# Side-chain replacements in an antibody Fv against a bacterial HPt domain-containing protein

The target was a bacterial HPt domain-containing protein.

Target sequence: MEWVDRKVLQQLAEDIGPDMLPVVIAVFIEEVGEQLSQLRPLYEQGEWEALARVAHSMKSSCGSYGAMTSYQQVMALEMASKQADVAEAERQLQLLEASLPQVLAFLTDYQ

Starting Fv, numbered sequentially along each chain: VH: QVQLQESGPGLVKPSETLSLTCSISGVSVSAVTWSWIRQSPGKGLEWIGYINPRGSPLYNPSLKSRLTISVDTSKNQFSLKITSVTAADTAVYYCASRSFGIPGTFAYWGQGTPVTVSS VL: EIVLTQSPATLSVSPGGRASLSCRASQSIGKALSWYQQKPGQAPRLVIYGASKRATDISPRFSGSRSGTDFNLTISRMQSGDFAVYFCQQSLILPYTFGQGTKLEIK

Modelled complex:
Amino acid sequence: MEWVDRKVLQQLAEDIGPDMLPVVIAVFIEEVGEQLSQLRPLYEQGEWEALARVAHSMKSSCGSYGAMTSYQQVMALEMASKQADVAEAERQLQLLEASLPQVLAFLTDYQ
Amino acid sequence: QVQLQESGPGLVKPSETLSLTCSISGVSVSAVTWSWIRQSPGKGLEWIGYINPRGSPLYNPSLKSRLTISVDTSKNQFSLKITSVTAADTAVYYCASRSFGIPGTFAYWGQGTPVTVSS
Amino acid sequence: EIVLTQSPATLSVSPGGRASLSCRASQSIGKALSWYQQKPGQAPRLVIYGASKRATDISPRFSGSRSGTDFNLTISRMQSGDFAVYFCQQSLILPYTFGQGTKLEIK
């Protein structure tokens, strides 16, 4: 399974300059890692509006870096949170807890 | 030069609150993420939590319900409180920070302050 | 939580010798691993980050390497100041976690 679309990363490197790619990847890893750790507590506290806002931000980040599986999962989590759909929100959260670490690990290896 | 210095009481009674402060010089407390890390014979090095430049804390889940990390920008300090302490909280406590552009890597450390929990 | 397992617990090396310390992660962490040196009474000091990159002012005698989830710190031509406890630390997934340490002592 490919966690990150390499063509998206290649285009990003061309857009910003290859020297900047490691810098923006480091920012992504730190920011998305922080956001991932926020999801489970917000879900457990029933903070649906906050959960939707964090998922929305993560959706933009995942799309920009080619993490399309995670993109679809955070999009579904955002929608479930807006509807206060407890079962669907937990299902997507479990999927993200499995997928996002793989995305982050892949990006630490990407040149 | 970035310098960090922990301060607080070295002895705390069981069930009371451990309260520590990290004083920062050479950079604004709002510039980067700041962490608390402790070291004990029983658990070795343990990351406690951090506070980001926006003033939002994140805690190690193993300690979460007992922790408060906060920032005082006027004094250029950040602090740690652990409530309901036990002997398991006896450790040397460090404040620490990352290098620019290298997340989660601790390049700057305070000297460390020993805290003993004893009746 | 990501567990880091260090081996050996204690390693004895003669001055001038070569040490190899191991750290294994319980799951993939990419290159998000750092090594710290700690001498008695002192805070840890960053030696290696990103699995293989030396921190500022660290001798080229220190090198880090990775194979999958297995990480190594190698110290060549051991000097008196290199005998210390060494910790690995992962920075991919919160909470950040440390290995239990390897004590590197004079043979």

All structures and outcomes here were computed predictions, not measurements, and real binding may differ.

## 1. Heavy-chain R98→T

The heavy-chain R98→T variant, built from the starting design as parent, was predicted to bind about equally well. Threonine gave up this CDR-H3 arginine's salt bridge to target E30, suggesting that the bridge contributed little net affinity. The parent was retained.

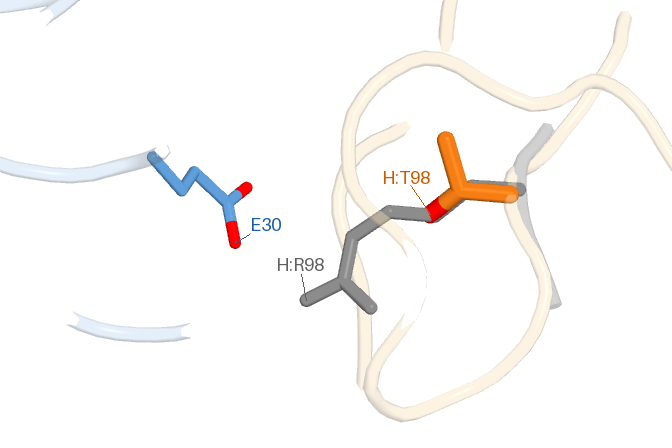
Heavy-chain R98→T beside target E30, with the old side chain gray, the new one orange and the target blue. Each close-up shows one of several predicted models, with close polar atoms joined by dashes; the text goes by what most predictions agree on, which may be fewer bonds.

## 2. Light-chain I93→T

With light-chain I93→T, predicted affinity fell, and the replacement was dropped. Both side chains rested against target P101 from CDR-L3, but the smaller, more polar threonine probably suited the nonpolar proline ring less well.

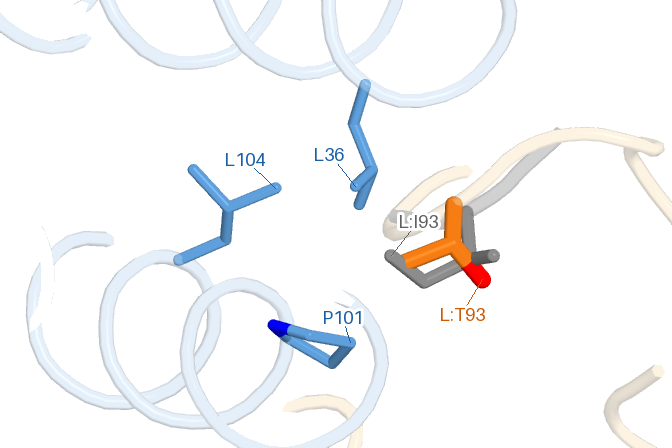
Light-chain I93→T near target L36, P101 and L104.

## 3. Light-chain I93→L

When light-chain I93→L was made, modelled recognition of the target improved. Leucine kept the contact with target P101, and heavy-chain P103 gained one with target A26. Because that contact had also appeared with threonine, a better hydrophobic fit at position 93 was the likelier explanation. This variant became the parent.

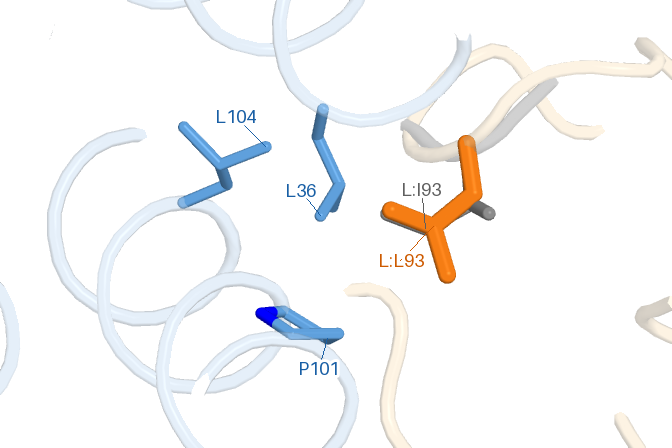
Light-chain I93→L near target L36, P101 and L104.

## 4. Heavy-chain F100→L and T105→A

The binding prediction for heavy-chain F100→L with T105→A was essentially no change. Neither CDR-H3 position held a steady target contact before or after, and heavy-chain P103 lost its packing against target E30 at no evident cost. The pair was not adopted.

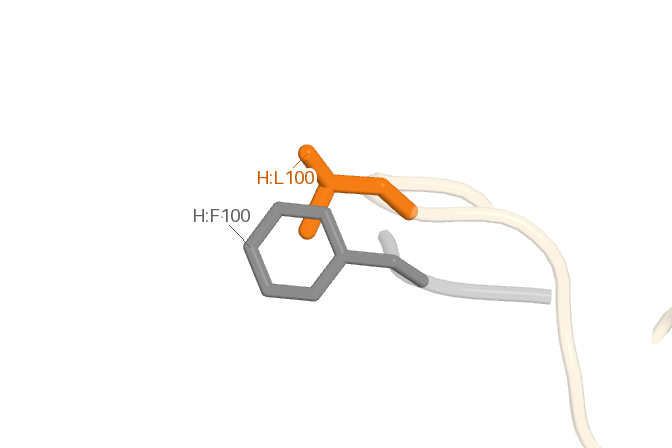
Heavy-chain F100→L, with no target residue near enough to draw.

## 5. Light-chain S28→L and L92→F

Where light-chain S28→L and L92→F were made, predicted affinity dropped steeply, and the parent stood. In the parent, S28 in CDR-L1 grazed target A105, while L92 in CDR-L3 lay against target L104 and A105. The larger side chains may have crowded this helix, but the variant could not be placed reliably, leaving the cause unresolved.

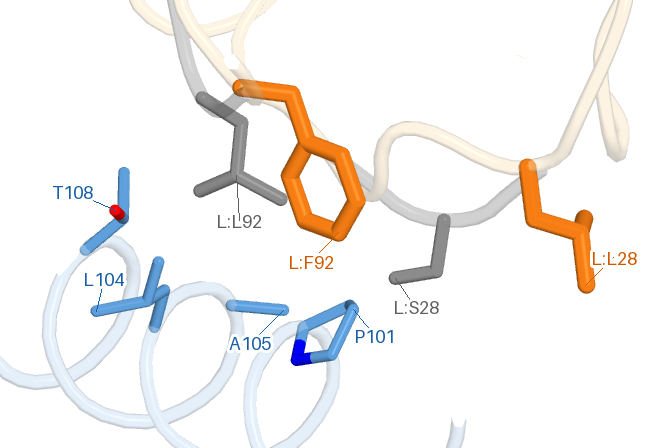
Light-chain L92→F and S28→L with target P101, L104, A105 and T108.

## 6. Heavy-chain L58→I and F100→L

The variant carrying heavy-chain L58→I and F100→L was predicted to be the stronger binder and became the parent. In CDR-H2, I58 kept the packing against target E34 and also reached Q38, while position 100 still lacked a steady contact. The β-branched isoleucine may have fitted the helix better, although neither replacement was tested alone.

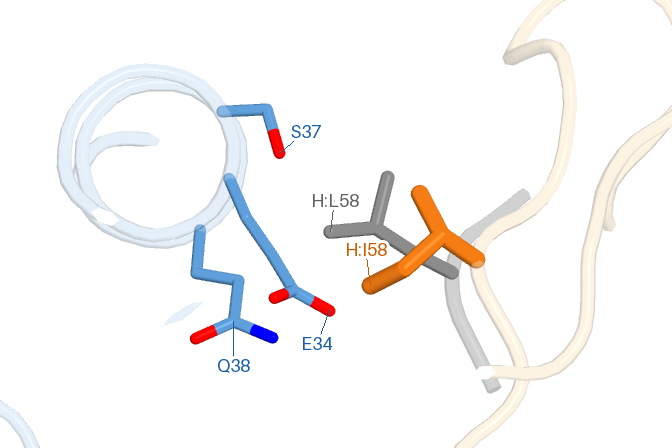
Heavy-chain L58→I beside target E34, S37 and Q38.

## 7. Light-chain G30→W

With light-chain G30→W, computed affinity fell sharply. The CDR-L1 glycine had skimmed target A105, T108 and D109, whereas tryptophan met target G33 and L104 in a different binding orientation. The original arrangement probably had no room for an indole ring, and glycine was kept.

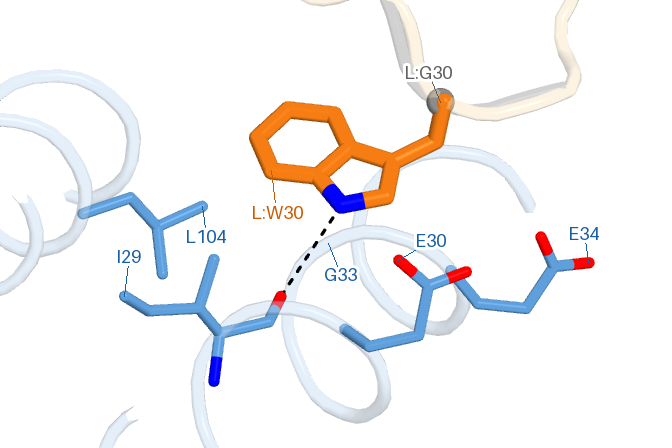
Light-chain G30→W near target I29, E30, G33, E34 and L104, with the parent superimposed on the new pose.

## 8. Heavy-chain T33→S and P103→T

Once heavy-chain T33→S and P103→T were made, predicted recognition improved, giving a new parent. In CDR-H1, S33 hydrogen-bonded to target E30, which threonine had only brushed. In CDR-H3, proline had rested on target A26 and E30; T103 packed against I29 and E30 and hydrogen-bonded to Q111 and the A26 backbone.

Elsewhere, heavy-chain Y50 gained packing against target E30, and heavy-chain R54 gained packing and a salt bridge with target E31. Light-chain K31 lost its backbone hydrogen bond to target T108, and light-chain R66 its salt bridge to target D109. The new polar contacts plausibly outweighed these losses, but the credit could not be divided between the replacements.

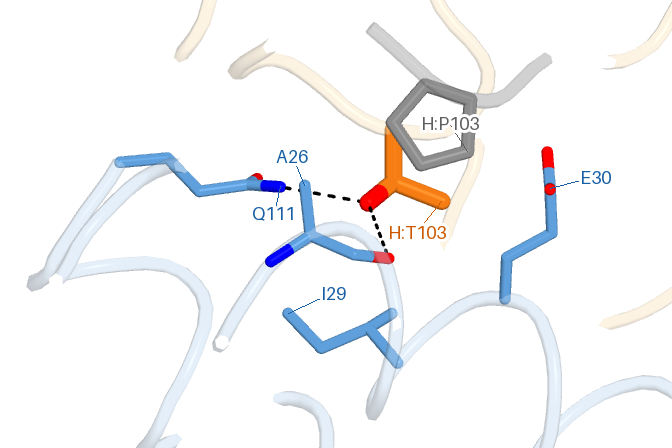
Heavy-chain P103→T among target A26, I29, E30 and Q111.

## 9. Heavy-chain P57→T and T103→F

The prediction for heavy-chain P57→T with T103→F was a loss in affinity, and both were discarded. Position 57 in CDR-H2 had no lasting target contact in either form. F103 lay against target A26, I29 and T108 but, lacking a hydroxyl, surrendered threonine's hydrogen bonds, which may have explained the decline.

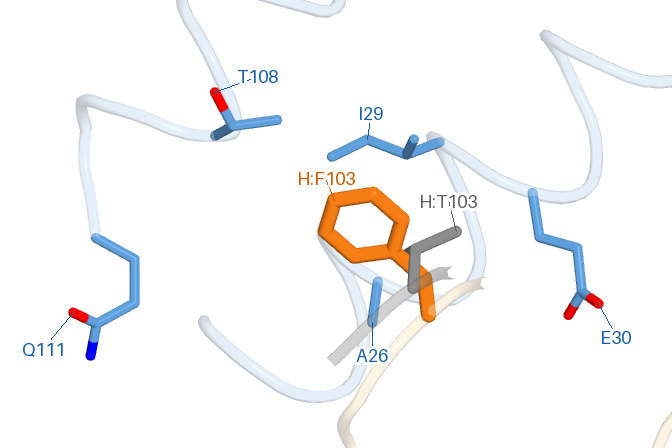
Heavy-chain T103→F among target A26, I29, E30, T108 and Q111.

## 10. Heavy-chain A31→S

Where heavy-chain A31→S was made, expected affinity was roughly preserved. Neither residue engaged the target steadily from this CDR-H1 position, so the added hydroxyl apparently found no partner there. The parent was unchanged.

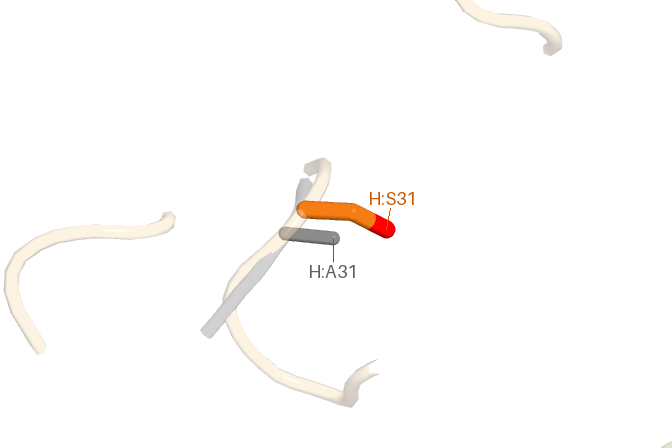
Heavy-chain A31→S, with no target residue close enough to show.

## 11. Heavy-chain I102→L

The heavy-chain I102→L variant was modelled as neither appreciably stronger nor weaker than the parent and was not adopted. Both isomers only grazed target A26 and Q111 from CDR-H3, probably too lightly for their branching to matter.

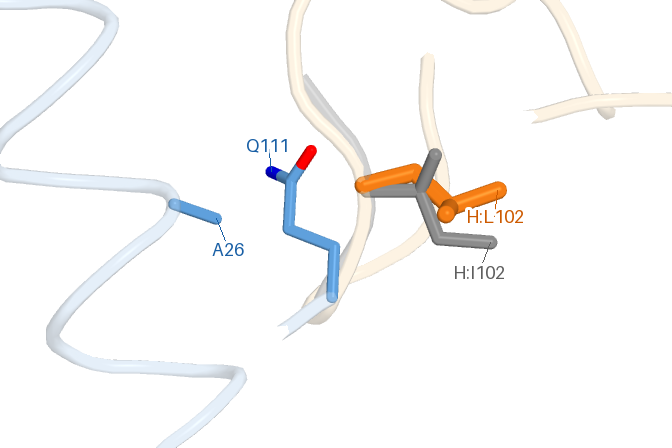
Heavy-chain I102→L near target A26 and Q111.

## 12. Heavy-chain Y50→N and P53→K

With heavy-chain Y50→N and P53→K in CDR-H2, predicted affinity fell. Tyrosine had lain against target E30 and E34 and hydrogen-bonded to E34, contacts that the shorter asparagine lost. K53 lost proline's slight touch on target E30. Heavy-chain N52 and R54 also lost their bonds to target E34, suggesting wider disruption around that glutamate. Neither replacement was kept.

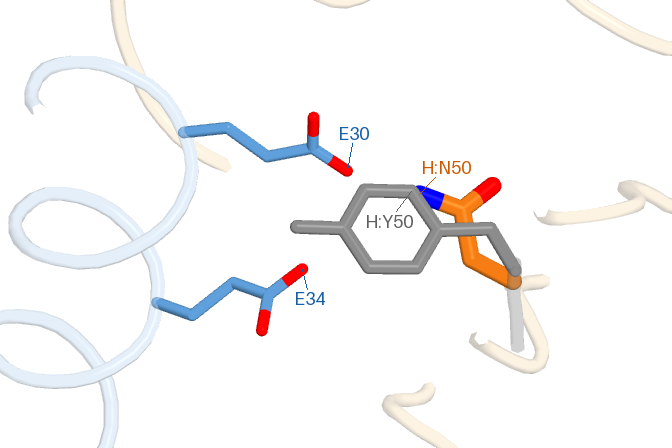
Heavy-chain Y50→N beside target E30 and E34.

## 13. Heavy-chain S99→D and T103→F

When heavy-chain S99→D and T103→F were made, modelled recognition deteriorated, and the parent remained. Phenylalanine again reached target T108 while forfeiting the hydrogen bonds to A26 and Q111. Position 99 in CDR-H3 made no steady contact either way, although negative charge brought toward an acidic surface may also have hurt.

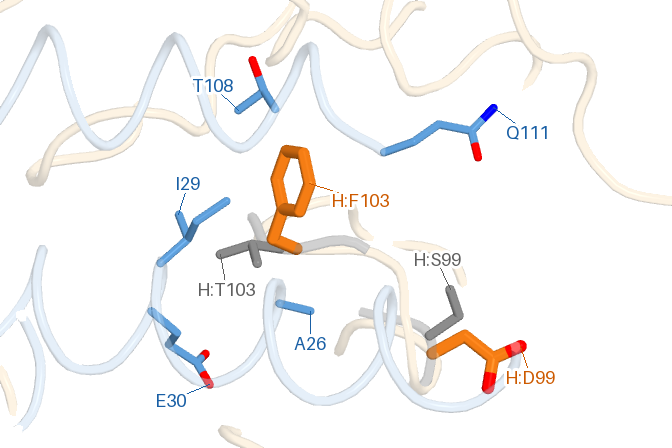
Heavy-chain T103→F and S99→D with target A26, I29, E30, T108 and Q111.

## 14. Heavy-chain Y50→T and light-chain L93→P

The binding prediction for heavy-chain Y50→T with light-chain L93→P was a large loss, and the variant was set aside. No dependable complex emerged. Threonine was probably too short to replace tyrosine against target E30 and E34, and proline may have distorted CDR-L3 where leucine had met target P101.

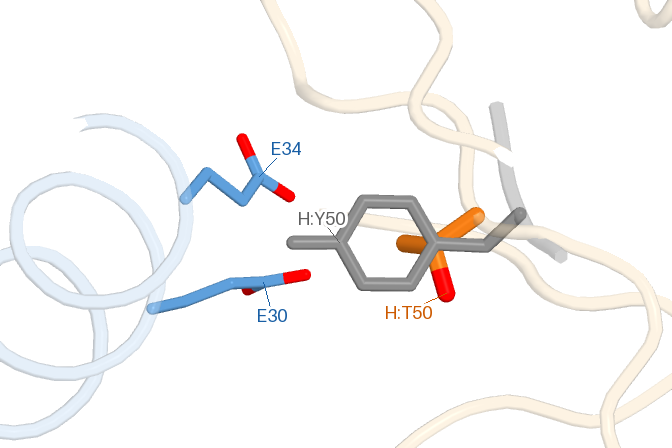
Heavy-chain Y50→T beside target E30 and E34.

## 15. Heavy-chain T103→Y and light-chain L94→I

Where heavy-chain T103→Y and light-chain L94→I were made, predicted affinity declined, and the parent was kept. I94 in CDR-L3 preserved leucine's packing against target E34 and S37. Y103, like phenylalanine, met target A26, I29 and T108 without threonine's hydrogen bonds, and heavy-chain S33 lost its bond to target E30. The ring was thus the likelier cause, though not an isolated one.

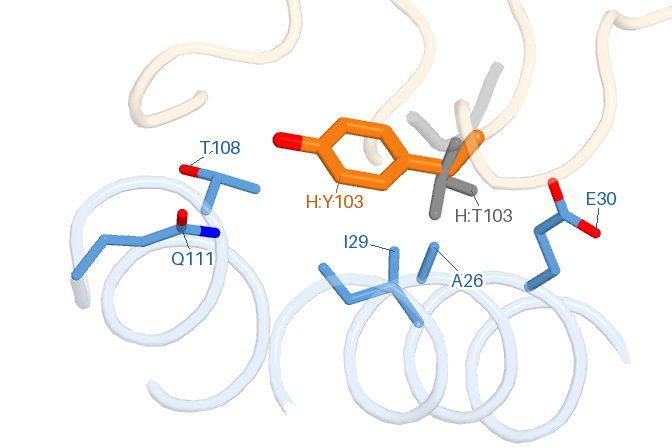
Heavy-chain T103→Y among target A26, I29, E30, T108 and Q111.

## 16. Heavy-chain Y50→E and R98→G

The variant with heavy-chain Y50→E and R98→G was predicted to be much the weaker binder and was discarded. Its position on the target was uncertain. Replacing the tyrosine beside target E30 and E34 with a carboxylate, while removing the arginine paired with E30, plausibly created charge repulsion.

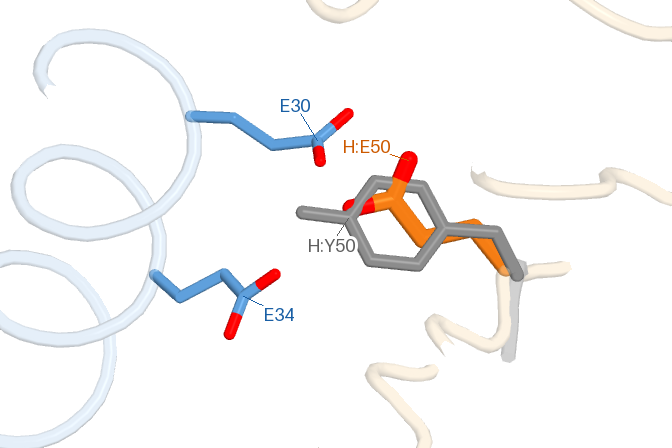
Heavy-chain Y50→E beside target E30 and E34, with the variant superimposed on the parent's pose.

## 17. Heavy-chain I58→L and light-chain K53→Y

With heavy-chain I58→L and light-chain K53→Y, computed affinity fell sharply, and the parent stood. Position 58 still rested against target E34, but in CDR-L2 tyrosine lost lysine's hydrogen bond to the backbone of target Q111. Both that loss and the return to leucine may have contributed; the contacts did not fully explain so large a fall.

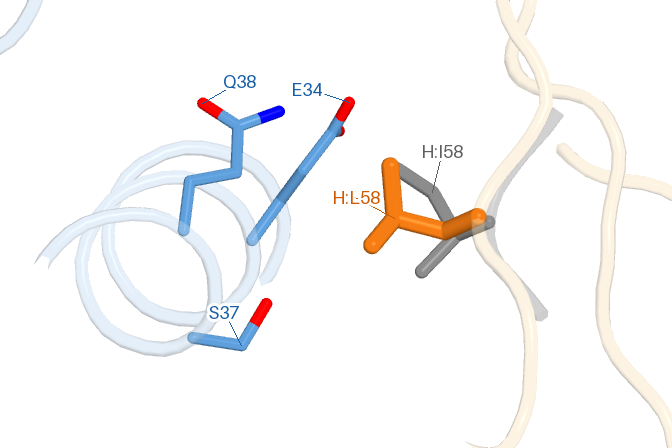
Heavy-chain I58→L beside target E34, S37 and Q38.

## The resulting design and the target's preferences

The best design overall was variant 8, predicted to bind far more strongly than the start. It carried light-chain I93→L and heavy-chain T33→S, L58→I, F100→L and P103→T.

Final Fv: VH: QVQLQESGPGLVKPSETLSLTCSISGVSVSAVSWSWIRQSPGKGLEWIGYINPRGSPIYNPSLKSRLTISVDTSKNQFSLKITSVTAADTAVYYCASRSLGITGTFAYWGQGTPVTVSS VL: EIVLTQSPATLSVSPGGRASLSCRASQSIGKALSWYQQKPGQAPRLVIYGASKRATDISPRFSGSRSGTDFNLTISRMQSGDFAVYFCQQSLLLPYTFGQGTKLEIK

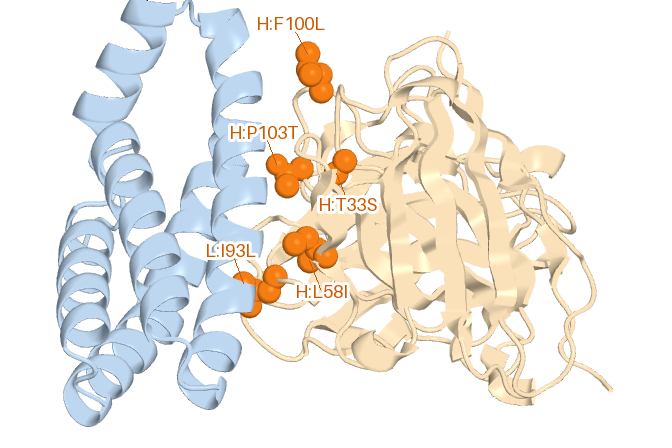
The whole final complex, with the target pale blue, the binder pale orange and side chains differing from the start as orange spheres.

The predictions favored hydrogen-bond donors and positive charge around target E30, E31 and E34, supplied by heavy-chain S33, Y50, N52, R54 and R98, although R98 had been replaceable in the starting design. Heavy-chain I58 and L100 added aliphatic packing against target E34 and V23, respectively. At heavy-chain 103, designs with the small, hydrogen-bonding threonine fared best.

On the light chain, the favored design set leucines at 92, 93 and 94 against target L104 and A105, P101, and E34 and S37, respectively, with leucine preferred to isoleucine or threonine at 93. Light-chain lysines K31 and K53 engaged target D109 and the Q111 backbone.

The predictions disfavored tryptophan at light-chain 30. On the less certain evidence of paired replacements, they also argued against aromatic rings at heavy-chain 103 or light-chain 53 and 92, proline at light-chain 93, and shorter or acidic substitutes for heavy-chain Y50.